Substitutions in an antibody Fv modelled against a cyanobacterial zinc-dependent peptidase

The target is a zinc-dependent peptidase from Cyanophyceae, possibly a single domain of it, with the sequence: MQQNSDYLIWAEVMTKEYQRLCNDVQLDRKTVIDSYGATNPAEFFAVATETFFEKPHQLQNQHPALYQLLQRYYQLAPVQWD

The starting Fv, with its heavy chain (HC) and light chain (LC) each numbered sequentially, is: VH: EVQLEQSGAELMKPGASVKISCKATGYSFTSNTIEWIKQRPGHSLEWIGEIEPYIGRTYYNEKVKGKVTFTADASSNTAYMQLSSLTSEDSAVYYCARDDDVIDYWGQGTTLTVSS VL: DIELTQSPATLSVTPGDSVSLSCRASQSVDDKLHWYQQKSHESPRLLIKYASESVSGIPSRFSGSGSGTDFTLSINSVETEDFGVYFCQQDQSYPLTFGGGTKLDIK

Predicted complex (target, then binder):
């Protein structure tokens, strides 16, 4: 993390997105982020990273805040890799 | 340019098993879910289930639990659906389809006829 | 399971007519309702995604509307190539489900 505000933004987005996935999986909803990511926060980060690289357009459409966070973190824009 | 090419028509006996293939070209095979759909004459389209090829996750319609198995081979860009213990109720056209946020491309269909 | 009920079952029209096809969901699917066309002896073809979003390569005379439980596919000035069966499909929740279809016939 570069700054305290960056860490706080990261923690807020990751927590909300993890909770969203857990809720969606409990409701048996079809999700862009694979349901394995609802196992725990560490698996969520791994699965979200896989989704960022494998399905960047879908992630950006359905999870714009998470996509932007991962784009900043990795310094990459996979939606442009088409 | 996206294409899903399915294996040819099958004529099978009750109790047998069959494996239908779906070869993907024109896109990154591991990037998208493959959906499998059944269409019988006089019935609605029925979702059988899906496979996510990059992690191998499958999800089956409860109505086909124990009858169907999905696999995928990333090296050949091919998804497979195996149907077991065939009955006349399994006679249908079976489609594979790419799910890229939405089901956007369909295979040509594979006709399965189960006849004694 | 989320049931999709399409009406009417069959619609007979003259080319040039404008028509609306209904799809009703047994519970909310938000905007995750998609429309397909299937012509005789062909695979389904995606027409409209997310209730109302256009799809590349689909004529602009096709449009969709609705959200939640009530959805409409509209065809402005039907052409002879439009005859076939139209299905709605939801992917909000597992299992994915299709409507029973509306057959569009020439009068």

All structures and binding effects described here are computed predictions, and none has been measured in an experiment.

Round 1 introduces LC Y94E in CDR-L3. The tyrosine lies against the target loop residues D28, R29 and K30, and its backbone hydrogen bonds to that of D28. Predicted binding is much weaker, and the starting design is kept. The variant cannot be placed reliably on the target, so its contacts are unknown. Glutamate probably fails to replace the broad surface of the ring, and it would bring a negative charge near target D28.

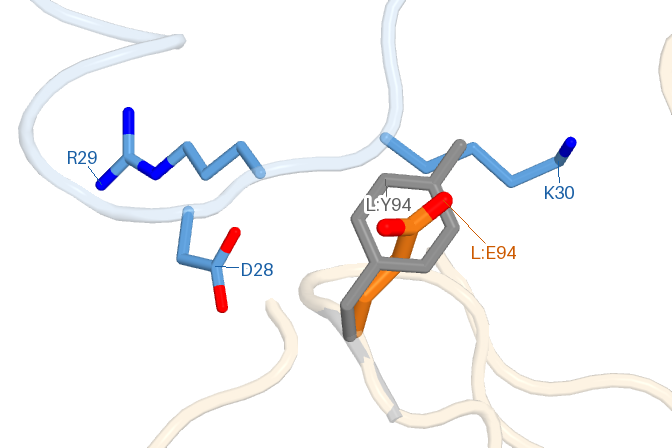
LC Y94E, laid onto the earlier pose beside target D28, R29 and K30, with the old side chain in gray, the new one in orange and target residues in blue. Here and below, any dashes link polar atoms that lie close in one sampled model; a bond that most other predictions lack is treated as absent in the text.

Round 2 tests HC T33E in CDR-H1, where the threonine only grazes target K55. Predicted affinity increases, and the variant becomes the best design so far. The glutamate forms salt bridges with target K30 and K55, while HC E52 loses its own bridge to K55. Pairing a longer, acidic side chain with these lysines appears to outweigh both that loss and the nearby negative charge of target D34.

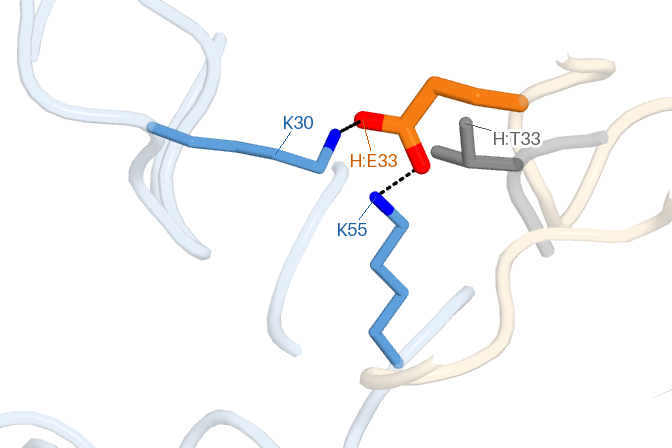
HC T33E with target K30 and K55.

Round 3 makes HC T30N, also in CDR-H1, replacing a threonine in marginal contact with target E54. Predicted binding is essentially unchanged, and the substitution is not retained. The asparagine finds no lasting partner on the target, which suggests that little is at stake in this exchange of small polar residues.

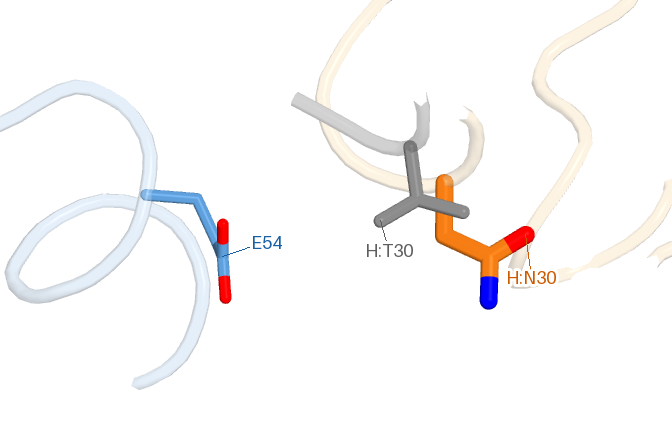
HC T30N with target E54.

Round 4 combines HC E52D and HC R57K in CDR-H2. The glutamate sits near the like charges of target D34 and E50, and the arginine rests against D34 in a salt bridge. Predicted affinity stays about the same, so the round 2 design remains the best so far. HC D52 bridges to target K55, and HC K57 keeps the bridge to D34 while adding a hydrogen bond to S35. Hydrogen bonds around target E54 rearrange, HC I55 leaves D34, and HC D100 loses its bond to Q58. Gains and losses may cancel, but the two substitutions cannot be judged separately here.

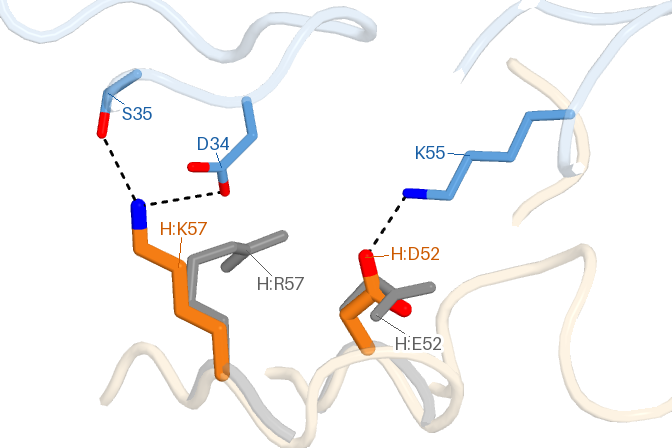
HC E52D and HC R57K with target D34, S35 and K55, the old binder laid onto the new pose.

In round 5, LC L96Y replaces a CDR-L3 leucine that lightly touches target K30. Predicted binding is sharply reduced, and the leucine stays. The model gives no dependable arrangement of the complex. One possible explanation is that the larger ring crowds the site where K30 meets the acidic residues of the heavy chain.

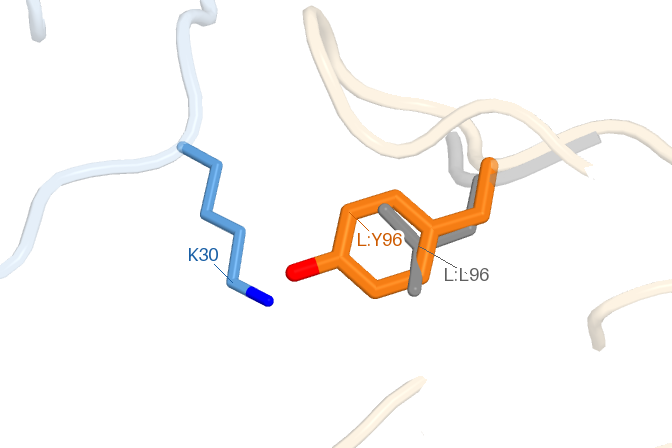
LC L96Y with target K30.

Round 6 pairs HC D100E in CDR-H3 with LC Q92L in CDR-L3. The aspartate hydrogen bonds to target Q58, and the glutamine makes a backbone-to-backbone hydrogen bond with target K30. Predicted binding is stronger, and both substitutions are carried forward. LC L92 preserves the backbone bond and lies against target R29, LC Y94 gains packing against D28, and HC E100 now only brushes Q58. Leucine may suit the nonpolar stretch of the arginine side chain, although neither substitution is tested alone.

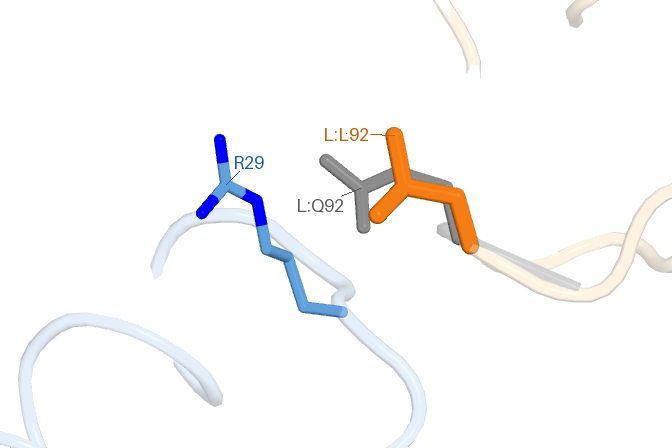
LC Q92L with target R29.

Round 7 applies HC R57K by itself to the arginine that bridges to target D34. Predicted affinity decreases, leaving the round 6 design as the best so far. The lysine again binds D34 and S35, and HC D101 gains a hydrogen bond to target Q62. However, HC S31 loses a hydrogen bond to target E54, and HC Y54 comes away from target E50. Since the salt bridge survives, the cost may lie in these shifts elsewhere.

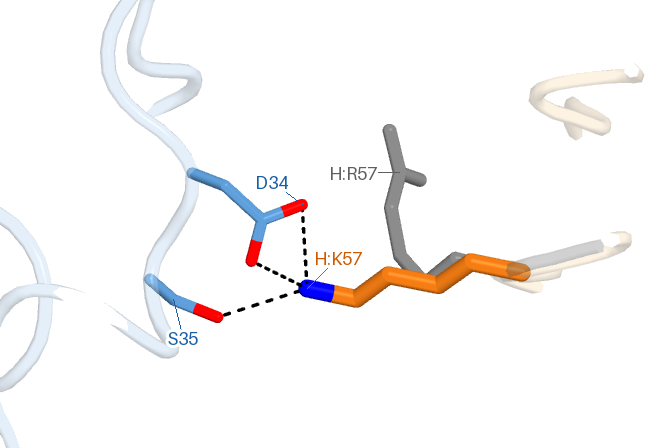
HC R57K with target D34 and S35, the old binder laid onto the new pose.

Round 8 tests HC D101F in CDR-H3, where the aspartate rests against target Q58. The variant has much weaker predicted binding and is set aside. The ring lies along the helical target residues H57, Q58 and N61. HC I55 loses contact with target Y36, while HC S31 and HC R57 gain contacts with E54 and D34. These changes do not readily explain so large a decline.

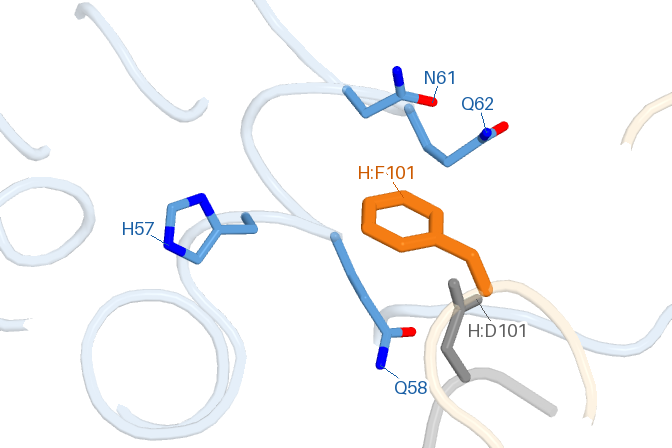
HC D101F with target H57, Q58, N61 and Q62.

Round 9 combines HC S28T, HC D101F and LC S93K. HC S28 has no persistent target contact, HC D101 rests against Q58, and LC S93 skims the target loop from L27 to K30. Predicted binding is reduced, and none of the three is kept. HC T28 also stays clear of the target. The phenylalanine now lies against target K30, T31, V32, Q58 and Q62, and LC K93 lies against R29, while LC Y94 loses its packing on D28. The decline is smaller than with HC D101F alone, perhaps because the ring sits differently, but no single substitution can be credited.

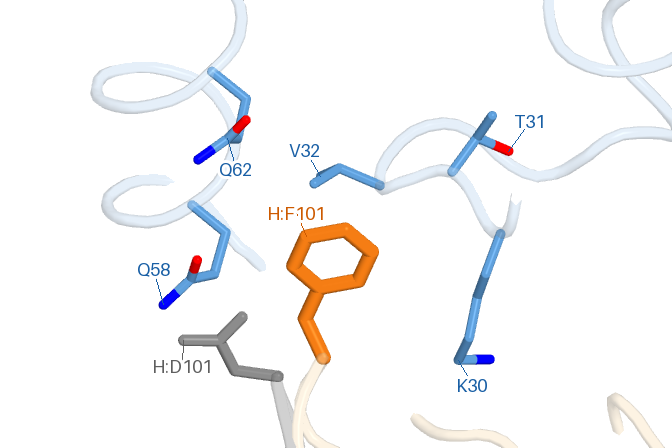
HC D101F with target K30, T31, V32, Q58 and Q62.

Round 10 introduces HC Y54R in CDR-H2 together with LC L96V. The tyrosine lies against target E50, and the leucine is at the edge of target K30. Predicted affinity falls, so both original residues remain. The arginine forms a salt bridge with target E50 and also touches E54, while the valine stays in slight contact with K30. The bridge to target K55 passes from HC E33 to HC E52, HC D101 engages N61, and HC S31 loses a hydrogen bond to E54. The new charge pair apparently does not offset the rearrangement, though the smaller valine could also contribute.

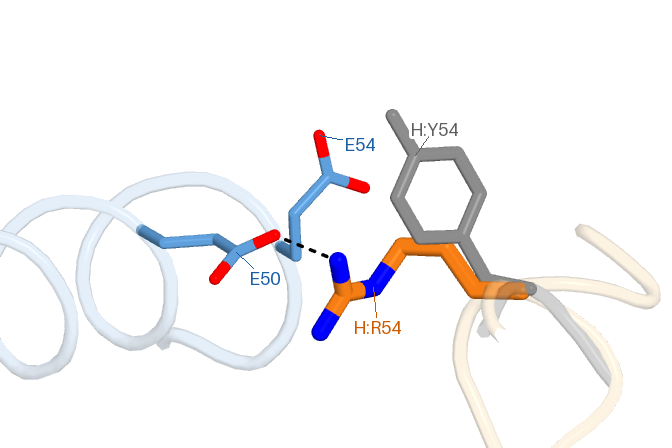
HC Y54R with target E50 and E54, the old binder laid onto the new pose.

Round 11 tests LC S93K alone, at the serine that skims target L27 to K30. The result is weaker predicted binding, and the serine is retained. The lysine lies against target R29, and several heavy-chain contacts shift, including a move of the HC S31 hydrogen bond to the backbone of E54. A long, positive side chain is plausibly a poor neighbor for a loop that already carries R29 and K30.

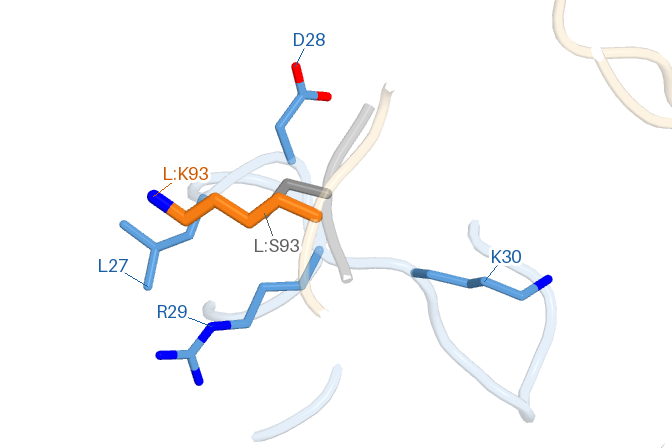
LC S93K with target L27, D28, R29 and K30.

Round 12 makes LC Y94Q and LC L96V, replacing the tyrosine that covers target D28 to K30 and the leucine beside K30. Predicted affinity drops steeply, and the pair is discarded. No trustworthy binding geometry emerges. Because LC L96V still allowed a modelled interface in round 10, loss of the tyrosine is the likelier cause. Neutral glutamine fares as poorly here as glutamate did in round 1, which points to the ring more than to charge.

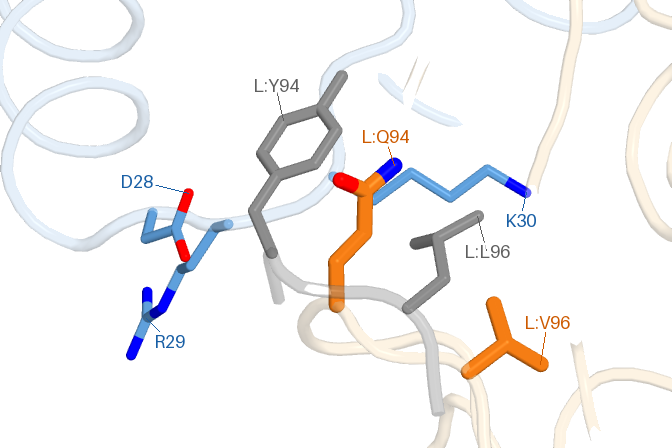
LC Y94Q and LC L96V with target D28, R29 and K30.

Round 13 combines HC Y54H, HC R57N and LC L92E. The original residues respectively lie against target E50, bridge to D34, and cover R29 while bonding to the K30 backbone. Predicted binding is greatly reduced, and the best design so far is unchanged. The histidine touches and hydrogen bonds to target E54, the asparagine offers D34 only a hydrogen bond, and the glutamate bridges to R29 with the backbone bond intact. HC E33 loses its bridge to K55, and HC S31 its bond to E54. The lost charge pairs and nonpolar contact may outweigh the new bridge, but the effect cannot be assigned to one substitution.

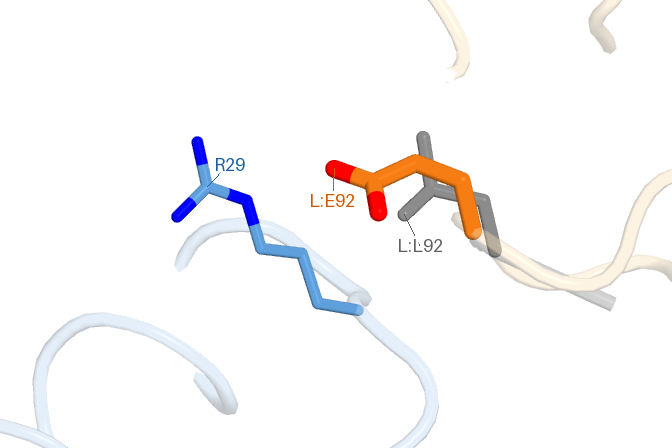
LC L92E with target R29.

Round 14 pairs HC D101F with LC S93R, changing the aspartate next to target Q58 and the serine along L27 to K30. Predicted binding is weaker, and neither is adopted. The ring contacts target V32 and Q58. The arginine hydrogen bonds to the backbone of target L27 but brings its charge close to R29, and LC Y94 loses its packing on D28. Repulsion from R29 would fit the result for lysine at this position, although the phenylalanine may share responsibility.

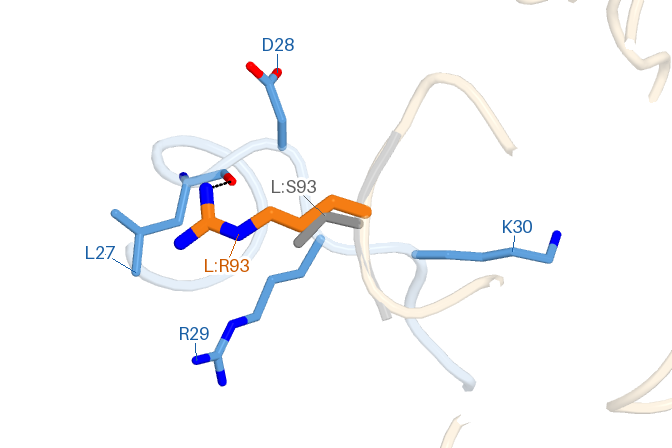
LC S93R with target L27, D28, R29 and K30.

Round 15 brings together HC R57K, HC D101F and LC D91N. The arginine bridges to target D34, the heavy-chain aspartate rests against Q58, and the CDR-L3 aspartate makes slight contact with K30. Predicted binding is improved, and all three enter the best design so far. HC K57 binds D34 and S35, HC F101 lies against K30, T31, V32 and Q62, and LC N91 remains peripheral to K30. HC Y54 gains contact with target E54, the HC S31 hydrogen bonds rearrange, and HC I55 leaves D34. Both heavy-chain substitutions weakened predicted binding when made alone, so the gain appears to depend on LC D91N or on the combination. Neutralizing the aspartate might help the ring settle by the K30 loop, but LC D91N is never tested alone.

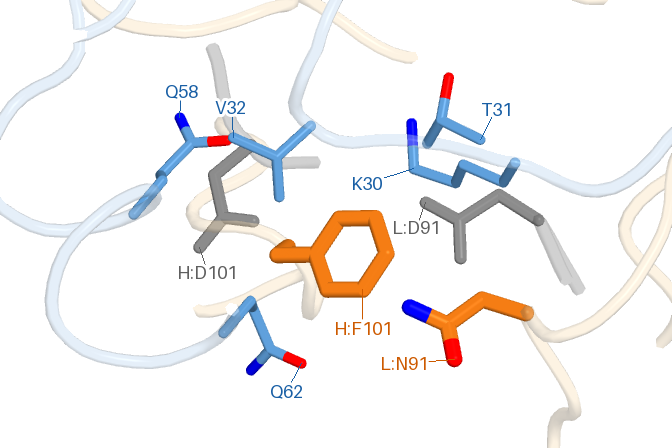
HC D101F and LC D91N with target K30, T31, V32, Q58 and Q62.

Round 16 tests HC E52D alone, at a glutamate that now has no consistent target partner. Predicted affinity increases, and the substitution is carried forward. The aspartate forms a salt bridge with target K55, HC S31 adds hydrogen bonds to E54, and HC E100 bonds to Q58. The shorter side chain seems to place its carboxylate better for K55. The same bridge formed in round 4 without a net gain, so the accompanying residues probably matter.

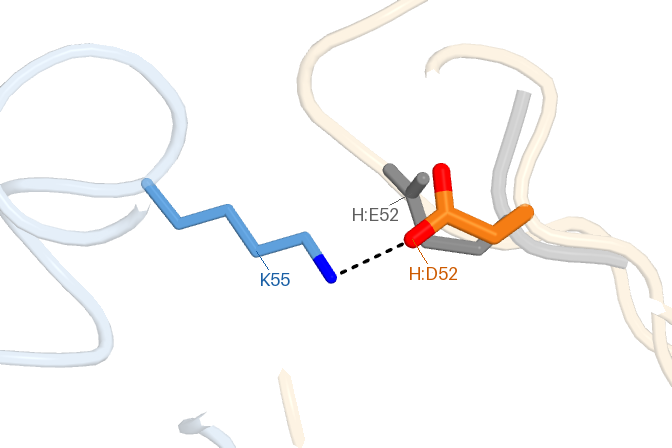
HC E52D with target K55.

Round 17 makes HC D99G in CDR-H3, removing an aspartate that bridges to target K30. Predicted binding is far weaker, and the aspartate is kept. The glycine merely brushes target Q58, and the hydrogen bonds from HC S31 to E54 and from HC E100 to Q58 are lost. Loss of the charge pair is the likely cause, and the flexibility of glycine may also loosen the loop.

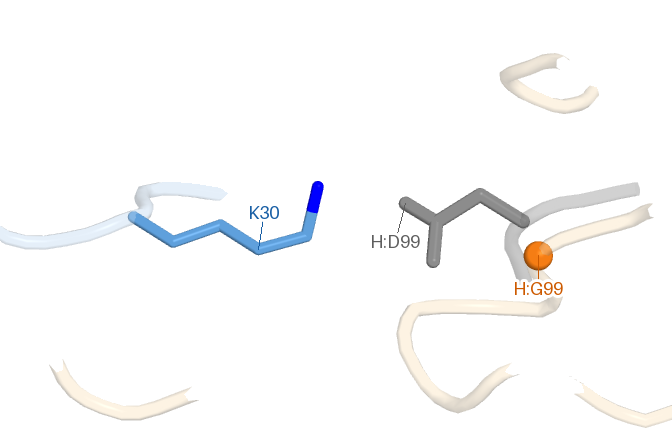
HC D99G with target K30.

The best design overall is that of round 16, with much stronger predicted binding than the start and a confidently modelled interface. It carries HC T33E, E52D, R57K, D100E and D101F, together with LC D91N and Q92L, and its sequence is: VH: EVQLEQSGAELMKPGASVKISCKATGYSFTSNEIEWIKQRPGHSLEWIGEIDPYIGKTYYNEKVKGKVTFTADASSNTAYMQLSSLTSEDSAVYYCARDEFVIDYWGQGTTLTVSS VL: DIELTQSPATLSVTPGDSVSLSCRASQSVDDKLHWYQQKSHESPRLLIKYASESVSGIPSRFSGSGSGTDFTLSINSVETEDFGVYFCQQNLSYPLTFGGGTKLDIK

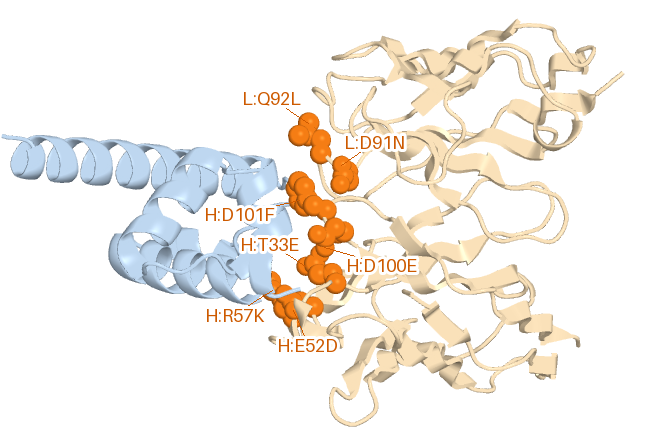
The whole final complex, with the target in pale blue, the binder in pale orange and the side chains that differ from the start as orange spheres.

The predictions favor a binder that surrounds target K30 with acidic side chains, supplied here by HC E33, E35, E50 and D99. They also favor a short acid at HC 52 for target K55 and a positive residue at HC 57 for D34, with the choice of lysine or arginine depending on context. Along the D28 to K30 loop, the preferred arrangement has the ring of LC Y94, a leucine at LC 92 against R29, and backbone hydrogen bonds from both. Polar contacts from HC T30 and S31 to target E54, HC Y59 to D28, HC E100 to Q58 and LC Y50 to Q62 complete the interface, with HC Y54 lying against target E50 and E54. Phenylalanine at HC 101 is favored only in the company of HC K57 and LC N91.

The predictions argue against glutamate or glutamine at LC 94, a bulky ring at LC 96, a positive charge at LC 93 and removal of the acid at HC 99. They also caution against judging a substitution by its new salt bridge alone, since several variants gain one while their predicted binding weakens.